# Reading the interface between a minibinder and a TonB domain protein

The target is a TonB C-terminal domain-containing protein from *Sphingomonas kyeonggiensis*.

Target sequence: MRWLLPIALLAAPAASVAAVPHRYAVILAVTVDAEGRLVEVKLSKVIDAESGSTDAVDVPVPPQWMDAARAWLAKRDQPHEAKTYFTYAFYDPARPSEVLTGKQ

Starting minibinder sequence: MDIEDAIKDFKEQLEYIPDLSNPKALKAIIDEMVDELKKKLGLSKKEAEKLKNIFYEILIKYLNS

Co-folded model of the target and the binder:
Amino acid sequence: MRWLLPIALLAAPAASVAAVPHRYAVILAVTVDAEGRLVEVKLSKVIDAESGSTDAVDVPVPPQWMDAARAWLAKRDQPHEAKTYFTYAFYDPARPSEVLTGKQ
Amino acid sequence: MDIEDAIKDFKEQLEYIPDLSNPKALKAIIDEMVDELKKKLGLSKKEAEKLKNIFYEILIKYLNS
Repeated sequence: MRWLLPIALLAAPAASVAAVPHRYAVILAVTVDAEGRLVEVKLSKVIDAESGSTDAVDVPVPPQWMDAARAWLAKRDQPHEAKTYFTYAFYDPARPSEVLTGKQ
Repeated sequence: MDIEDAIKDFKEQLEYIPDLSNPKALKAIIDEMVDELKKKLGLSKKEAEKLKNIFYEILIKYLNS
């Protein structure tokens, strides 16, 4: 009977959790109504902002980041037309509650 | 909507992208937009690729303006 799951995940962290911060670009699909109110913000795709590829990466985006993204978008001017549009913001796993914008 | 409306909407959408300095993220946005338009408009692979190239050209003109 095999109960043991190797917990080597935590016991063998070759890379420290305090290692180099890494930025991902989170592509967001934003749906607004005719008055410019946010109806929905969906994660469309995550890419590695520091690689040479636009292929999606399988990096989980925590709910607190999505909450921050919705709050950030709620403060911005929106189109006054019922539609879905795409935008992005940066996600850094070292700062998972911060929506990062700008080139750095 | 038709292709001309999609092109107009893309041009307008550029005003709502807060950071235009990351070409990789902008390319990814175009890829996602065209993927959705392919589904909505029933575009072939070839038609979707042409639309993607049109959006790239519009983006380049916008960044150089």

All structures and changes in binding described here are computed predictions, not measurements.

## Helix 2 and the target's strands

The first design makes the edit I29V in the binder's second helix and is predicted to bind much more tightly. Valine touches the same target residues as isoleucine: I27, F86, T87 and Y88. Around it, binder D19, L26 and E32 gain contacts with target T101, Y88 and I27, respectively, while binder I17 leaves Y88. Valine is still branched and hydrophobic but has one carbon fewer, which may let the helix settle better against the strands. This design becomes the running best.

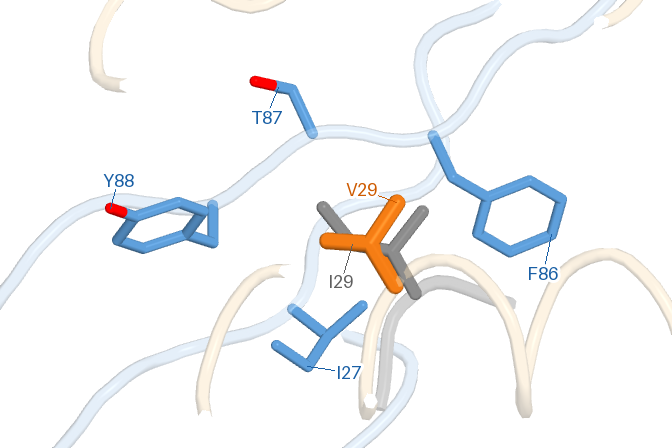
I29V, with the old side chain in gray, the new one in orange, and target I27, F86, T87 and Y88 in blue. Here and below, any dashes link polar atoms that lie close in one sampled model; only those that persist from model to model count as bonds in the text.

## Helix 1 and the connecting loop

S21T, in the loop after helix 1, is predicted to be harmless, with no clear benefit. Serine rests against target K103, whereas threonine only grazes target Y88 and G102. The K103 contact therefore seems to matter little. The running best keeps S21.

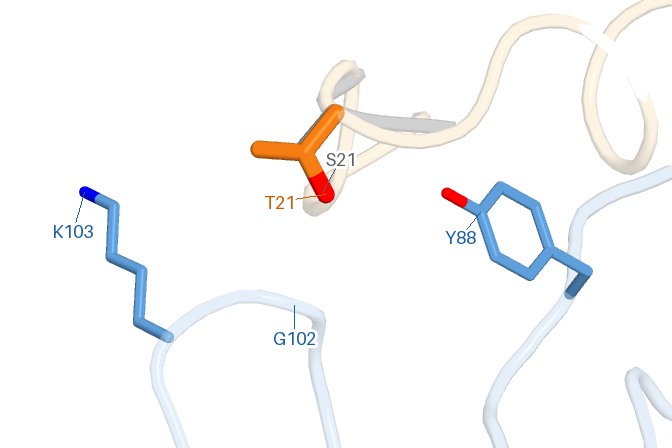
S21T beside target Y88, G102 and K103.

For Q13F, in helix 1, the predicted effect is strongly negative. Glutamine lies against target Y85, and phenylalanine touches both Y85 and F86. Binder E12 also moves away from the like charge of target E81. These changes look favorable, so the contacts do not explain the result. A bulky nonpolar ring may simply suit this partly charged patch poorly, and the edit is dropped.

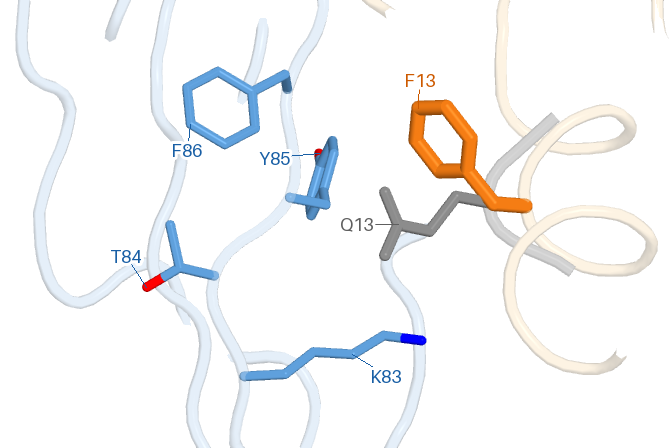
Q13F with target K83, T84, Y85 and F86.

Back in the loop, the D19I design is predicted to bind far more weakly than the running best. Aspartate hydrogen-bonds to target Y88 through its backbone and side chain, bonds to the backbone of target G102, and sits against Y88 and T101. Isoleucine keeps no stable contact, and binder P18 loses target R76 as well. A hydrocarbon side chain cannot accept hydrogen bonds, so the loop probably loses an anchor.

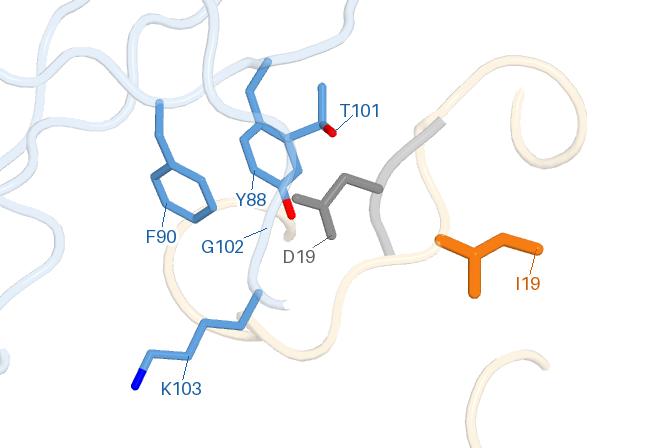
D19I with target Y88, F90, T101, G102 and K103.

D19H puts a polar ring at the same position and is predicted to be harmful. Histidine retains none of aspartate's contacts, while binder Y16 loses target D77 and binder P18 loses target W72. Since histidine can form hydrogen bonds, polarity alone appears insufficient. The site may depend on aspartate's short reach or negative charge, and D19 stays.

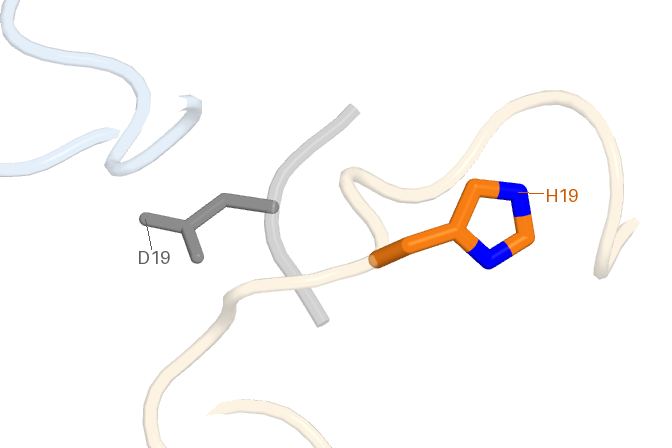
D19H, with the old binder laid onto the new pose and no target residue near enough to draw.

## Helix 2 and the target loop around T54

The edit A28G has a negative predicted effect. Alanine's methyl group nestles among target I27, I47 and T54, while glycine only skims I27 and T54. Contacts shift elsewhere, including new backbone hydrogen bonds from binder Y16 to target R76 and T87, but they do not compensate. Removing the methyl probably leaves a gap, and glycine's flexibility may also destabilize the helix. The running best keeps alanine.

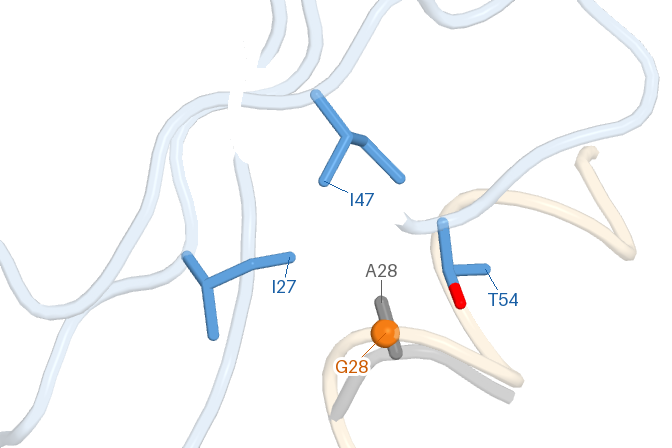
A28G facing target I27, I47 and T54.

One turn earlier in the helix, K24T is predicted to be helpful. Lysine stretches along target I47, G52 and T54 and hydrogen-bonds to the backbone of S51. Threonine touches just G52 in this model, but binder D31 gains a hydrogen bond to target T54. A shorter, uncharged side chain may let this target loop sit more comfortably against the helix, even though the edited residue itself touches less. K24T joins I29V in the running best.

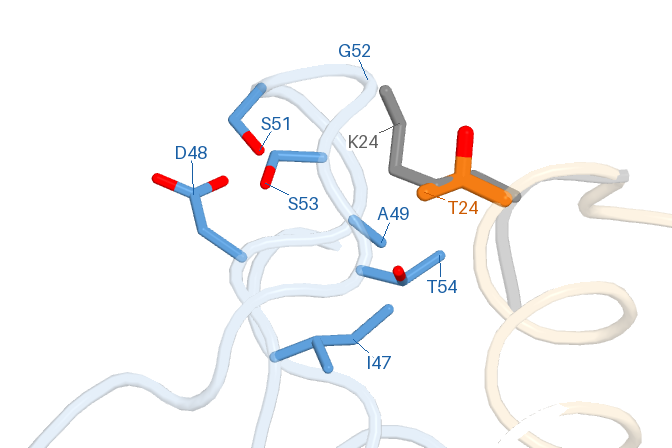
K24T alongside target I47, A49 and the stretch from S51 to T54.

## From helix 1 to the binder's C terminus

With Q13D, the binder is predicted to bind more tightly. Aspartate preserves glutamine's contact with target Y85 and adds a salt bridge to target K83, and binder Y16 also gains contact with Y85. Pairing opposite charges is the likely benefit, since neither glutamine nor phenylalanine can offer it. The running best now carries Q13D, K24T and I29V.

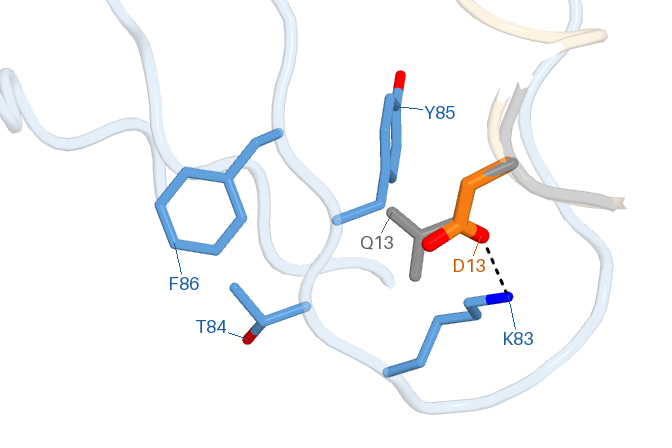
Q13D with target K83, T84, Y85 and F86.

The loop edit P18A leaves predicted binding about the same. Like proline, alanine lies against target W72 and R76. It also makes a backbone hydrogen bond to target T87, plausibly because it has the amide hydrogen that proline lacks. That bond may offset the loss of proline's rigidity, but the edit is not carried forward.

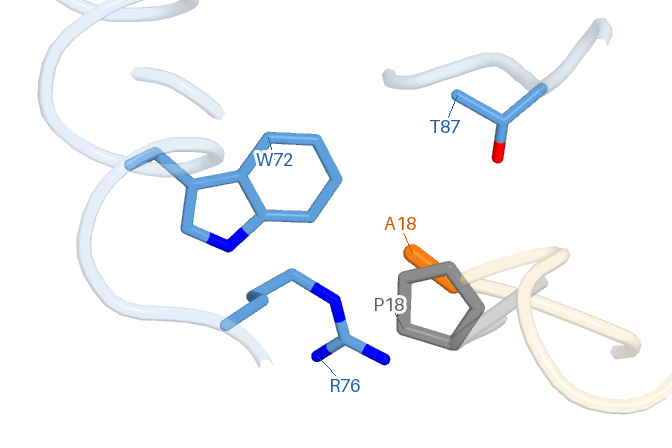
P18A near target W72, R76 and T87.

At the binder's C terminus, S65Q is predicted to be harmless. Neither serine nor glutamine has a lasting contact with the target, so exchanging these polar residues presumably goes unnoticed at the interface. The running best is unchanged.

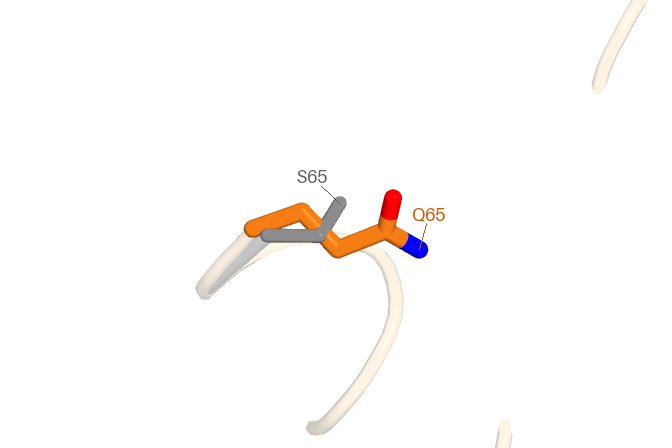
S65Q, with no target residue close enough to show.

## The loop and helix 2 around target Y88

A25R, in binder helix 2, is predicted to be harmful. Alanine sits against target Y88. Arginine keeps that contact, extends to F90 and the target's own A25, and hydrogen-bonds to the backbone of target A49. Other contacts rearrange: binder Y16 and I17 gain some, but binder D19 loses a hydrogen bond to Y88, and binder D13 and P18 part from target Y85 and R76. Making room for arginine seems to cost more than its reach repays, so alanine stays.

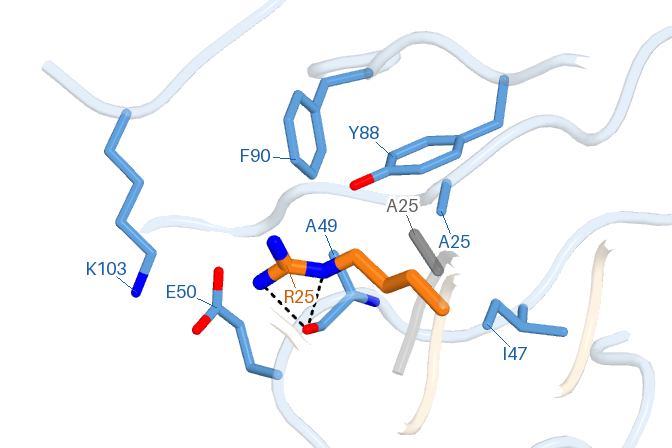
Binder edit A25R among target residues including A25, A49, Y88 and F90.

The P18L design is predicted to bind much more weakly. Proline's contacts with target W72 and R76 disappear, and leucine finds no steady replacement. Binder D19 again loses a hydrogen bond to target Y88, and binder D13 loses target Y85. Because alanine is tolerated here, the likely problem is leucine's bulk and not the absence of the proline ring. The edit is discarded.

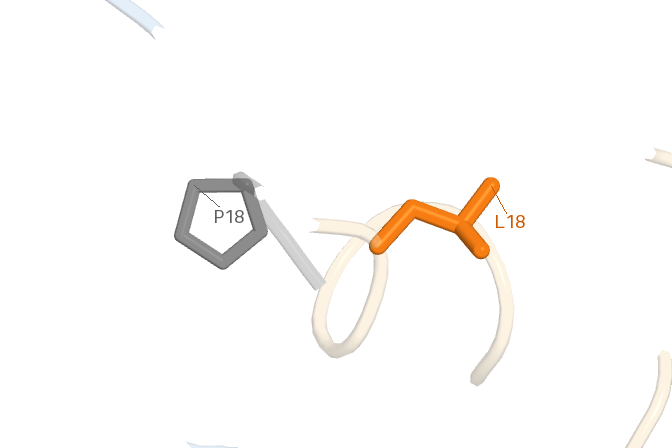
P18L, with the old binder superimposed on the new pose and no target residue within drawing distance.

D19L has a large negative predicted effect. Leucine gives up aspartate's interactions with target Y88, T101 and G102, and binder N22 loses its backbone hydrogen bond to Y88. Binder residues 16 to 18 pick up some new contacts without rescuing the design. Together with isoleucine and histidine, this suggests that the loop relies on aspartate's particular hydrogen bonds. The running best retains D19.

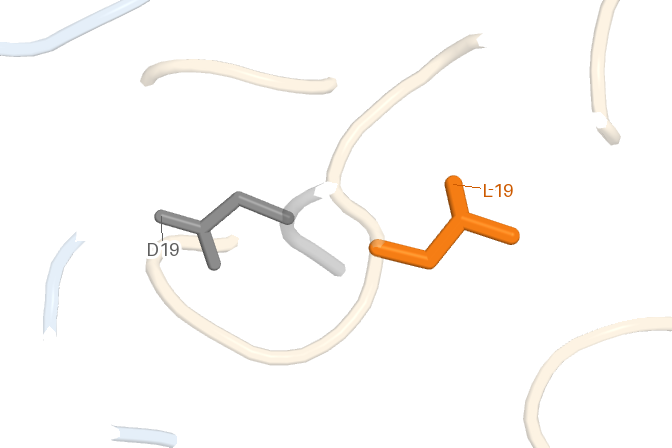
D19L, with the old binder overlaid on the new pose and no target residue close enough to appear.

Near the start of helix 2, T24I is predicted to be neutral. In the running best, threonine touches target G52 and S53, while isoleucine touches only G52. Threonine's hydroxyl thus appears dispensable, which fits the idea that K24T helps by removing lysine's length or charge. T24 is kept.

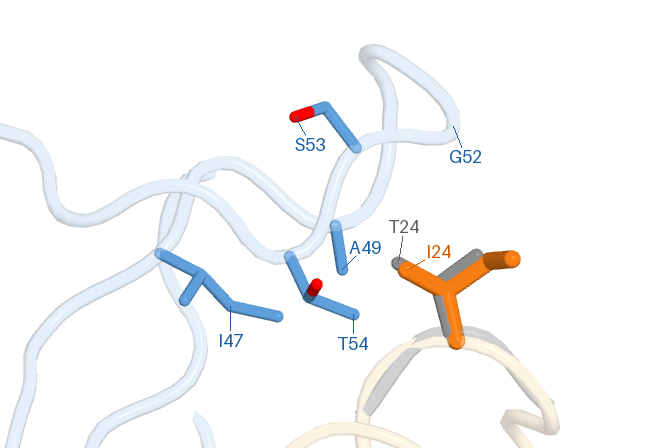
T24I with target I47, A49, G52, S53 and T54.

Predicted binding hardly changes with the loop edit N22D. Both residues make a backbone hydrogen bond to target Y88 and lean on target F90, and aspartate also rests against Y88. The side chains have similar shapes, and a backbone bond needs no particular side-chain group, which probably explains the tolerance. The running best keeps N22.

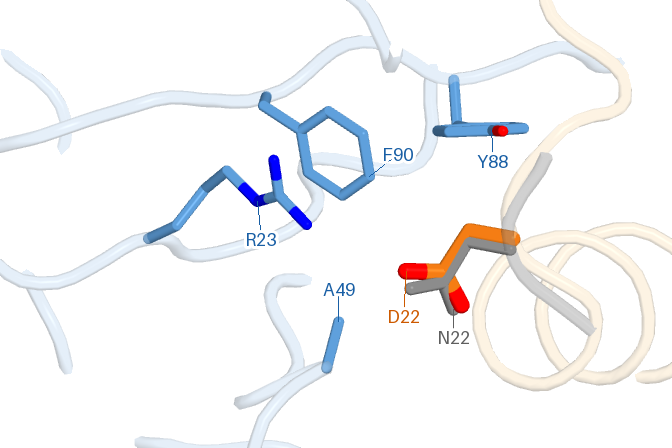
N22D near target R23, A49, Y88 and F90.

## Helix 1 beside target E81 and K83

E12R reverses a charge on helix 1, and its predicted effect is neutral. Glutamate sits near the negative target E81, whereas arginine sits near the positive target K83. With both charges present on this patch, the edit seems to trade one repulsion for another. It is not adopted.

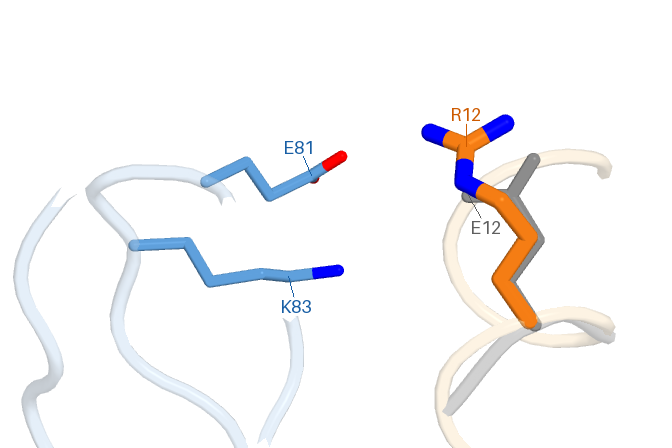
E12R with target E81 and K83.

Next door, D13A is predicted to weaken binding. Aspartate's salt bridge to target K83 and its contact with target Y85 are both lost, and alanine makes no stable contact of its own. No other contacts change, which supports the inference that aspartate contributes directly. D13 remains in the running best.

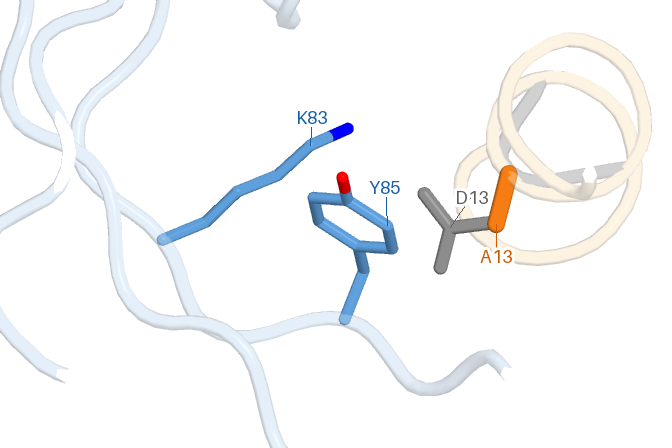
D13A opposite target K83 and Y85.

## The edges of the interface

The loop edit L20F is predicted to be harmful. Leucine and phenylalanine each only brush target Y88, so their direct contacts explain little. However, binder N22 loses its backbone hydrogen bond to Y88 and bonds instead to the backbone of target A49. The larger ring may act indirectly by reshaping the loop, and the edit is dropped.

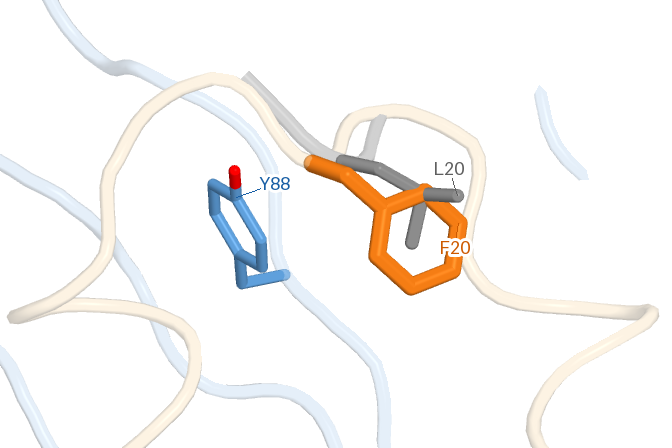
L20F beside target Y88.

On helix 2, D31E is predicted to be harmless but no improvement. Aspartate hydrogen-bonds to target T54. Glutamate keeps that bond, lies against T54 and reaches target K45 to form a salt bridge. The bridge may add little because binder E32 already pairs with K45, or because the longer side chain costs more to hold still. The running best keeps D31.

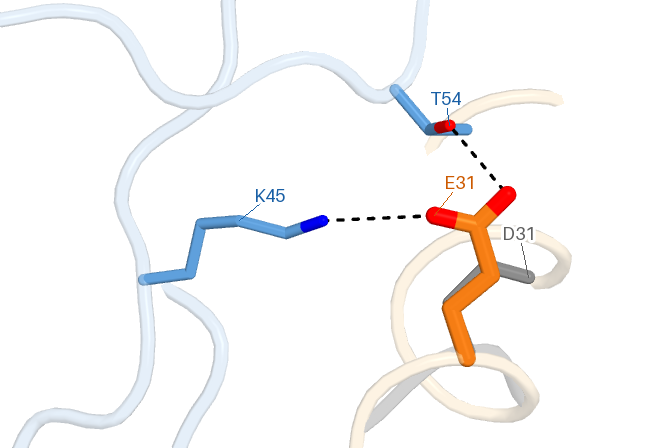
D31E with target K45 and T54.

## The whole interface

The best design overall carries Q13D, K24T and I29V. It is predicted to bind much more tightly than the starting design, and its interface is modelled with confidence.

Its sequence is: MDIEDAIKDFKEDLEYIPDLSNPTALKAVIDEMVDELKKKLGLSKKEAEKLKNIFYEILIKYLNS

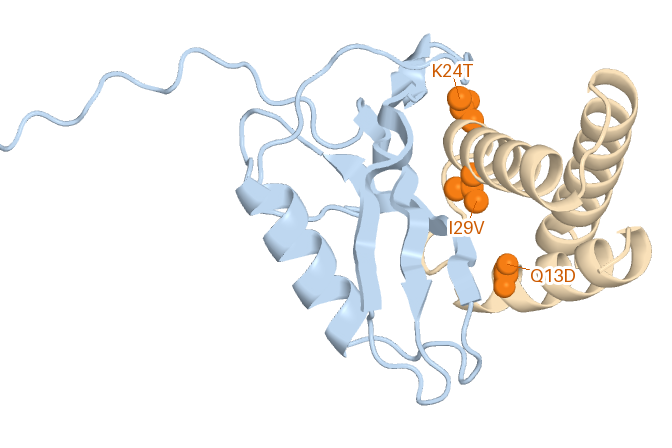
The final complex, with the target in pale blue, the binder in pale orange and the side chains that differ from the start as orange spheres.

The predictions favor compact hydrophobic residues where helix 2 crosses the target's strands. Binder V29 fits against target I27 and F86 to Y88, with alanines at binder positions 25 and 28 nearby. Size seems to matter in both directions, since arginine at 25 and glycine at 28 are each disfavored. Binder Y16, L26, E32, M33 and E36 also line the modelled interface, but their preferences are untested.

In the binder's loop, the predictions favor aspartate at 19, hydrogen-bonded to target Y88 and G102, and a small residue such as proline or alanine at 18, against target W72 and R76. On the flanking helices, they favor aspartate at 13 to pair with target K83, and a shorter uncharged residue, threonine or isoleucine, in place of lysine at 24. Binder positions 12, 21, 22, 31 and 65 tolerate the edits tried without gaining from them.

The main things to avoid, according to these predictions, are replacing binder D19, removing the negative charge at 13, and adding bulk at 13, 18, 20 or 25. Extra contacts alone do not ensure tighter predicted binding to this target, especially when they come at the expense of the loop's hydrogen bonds to target Y88.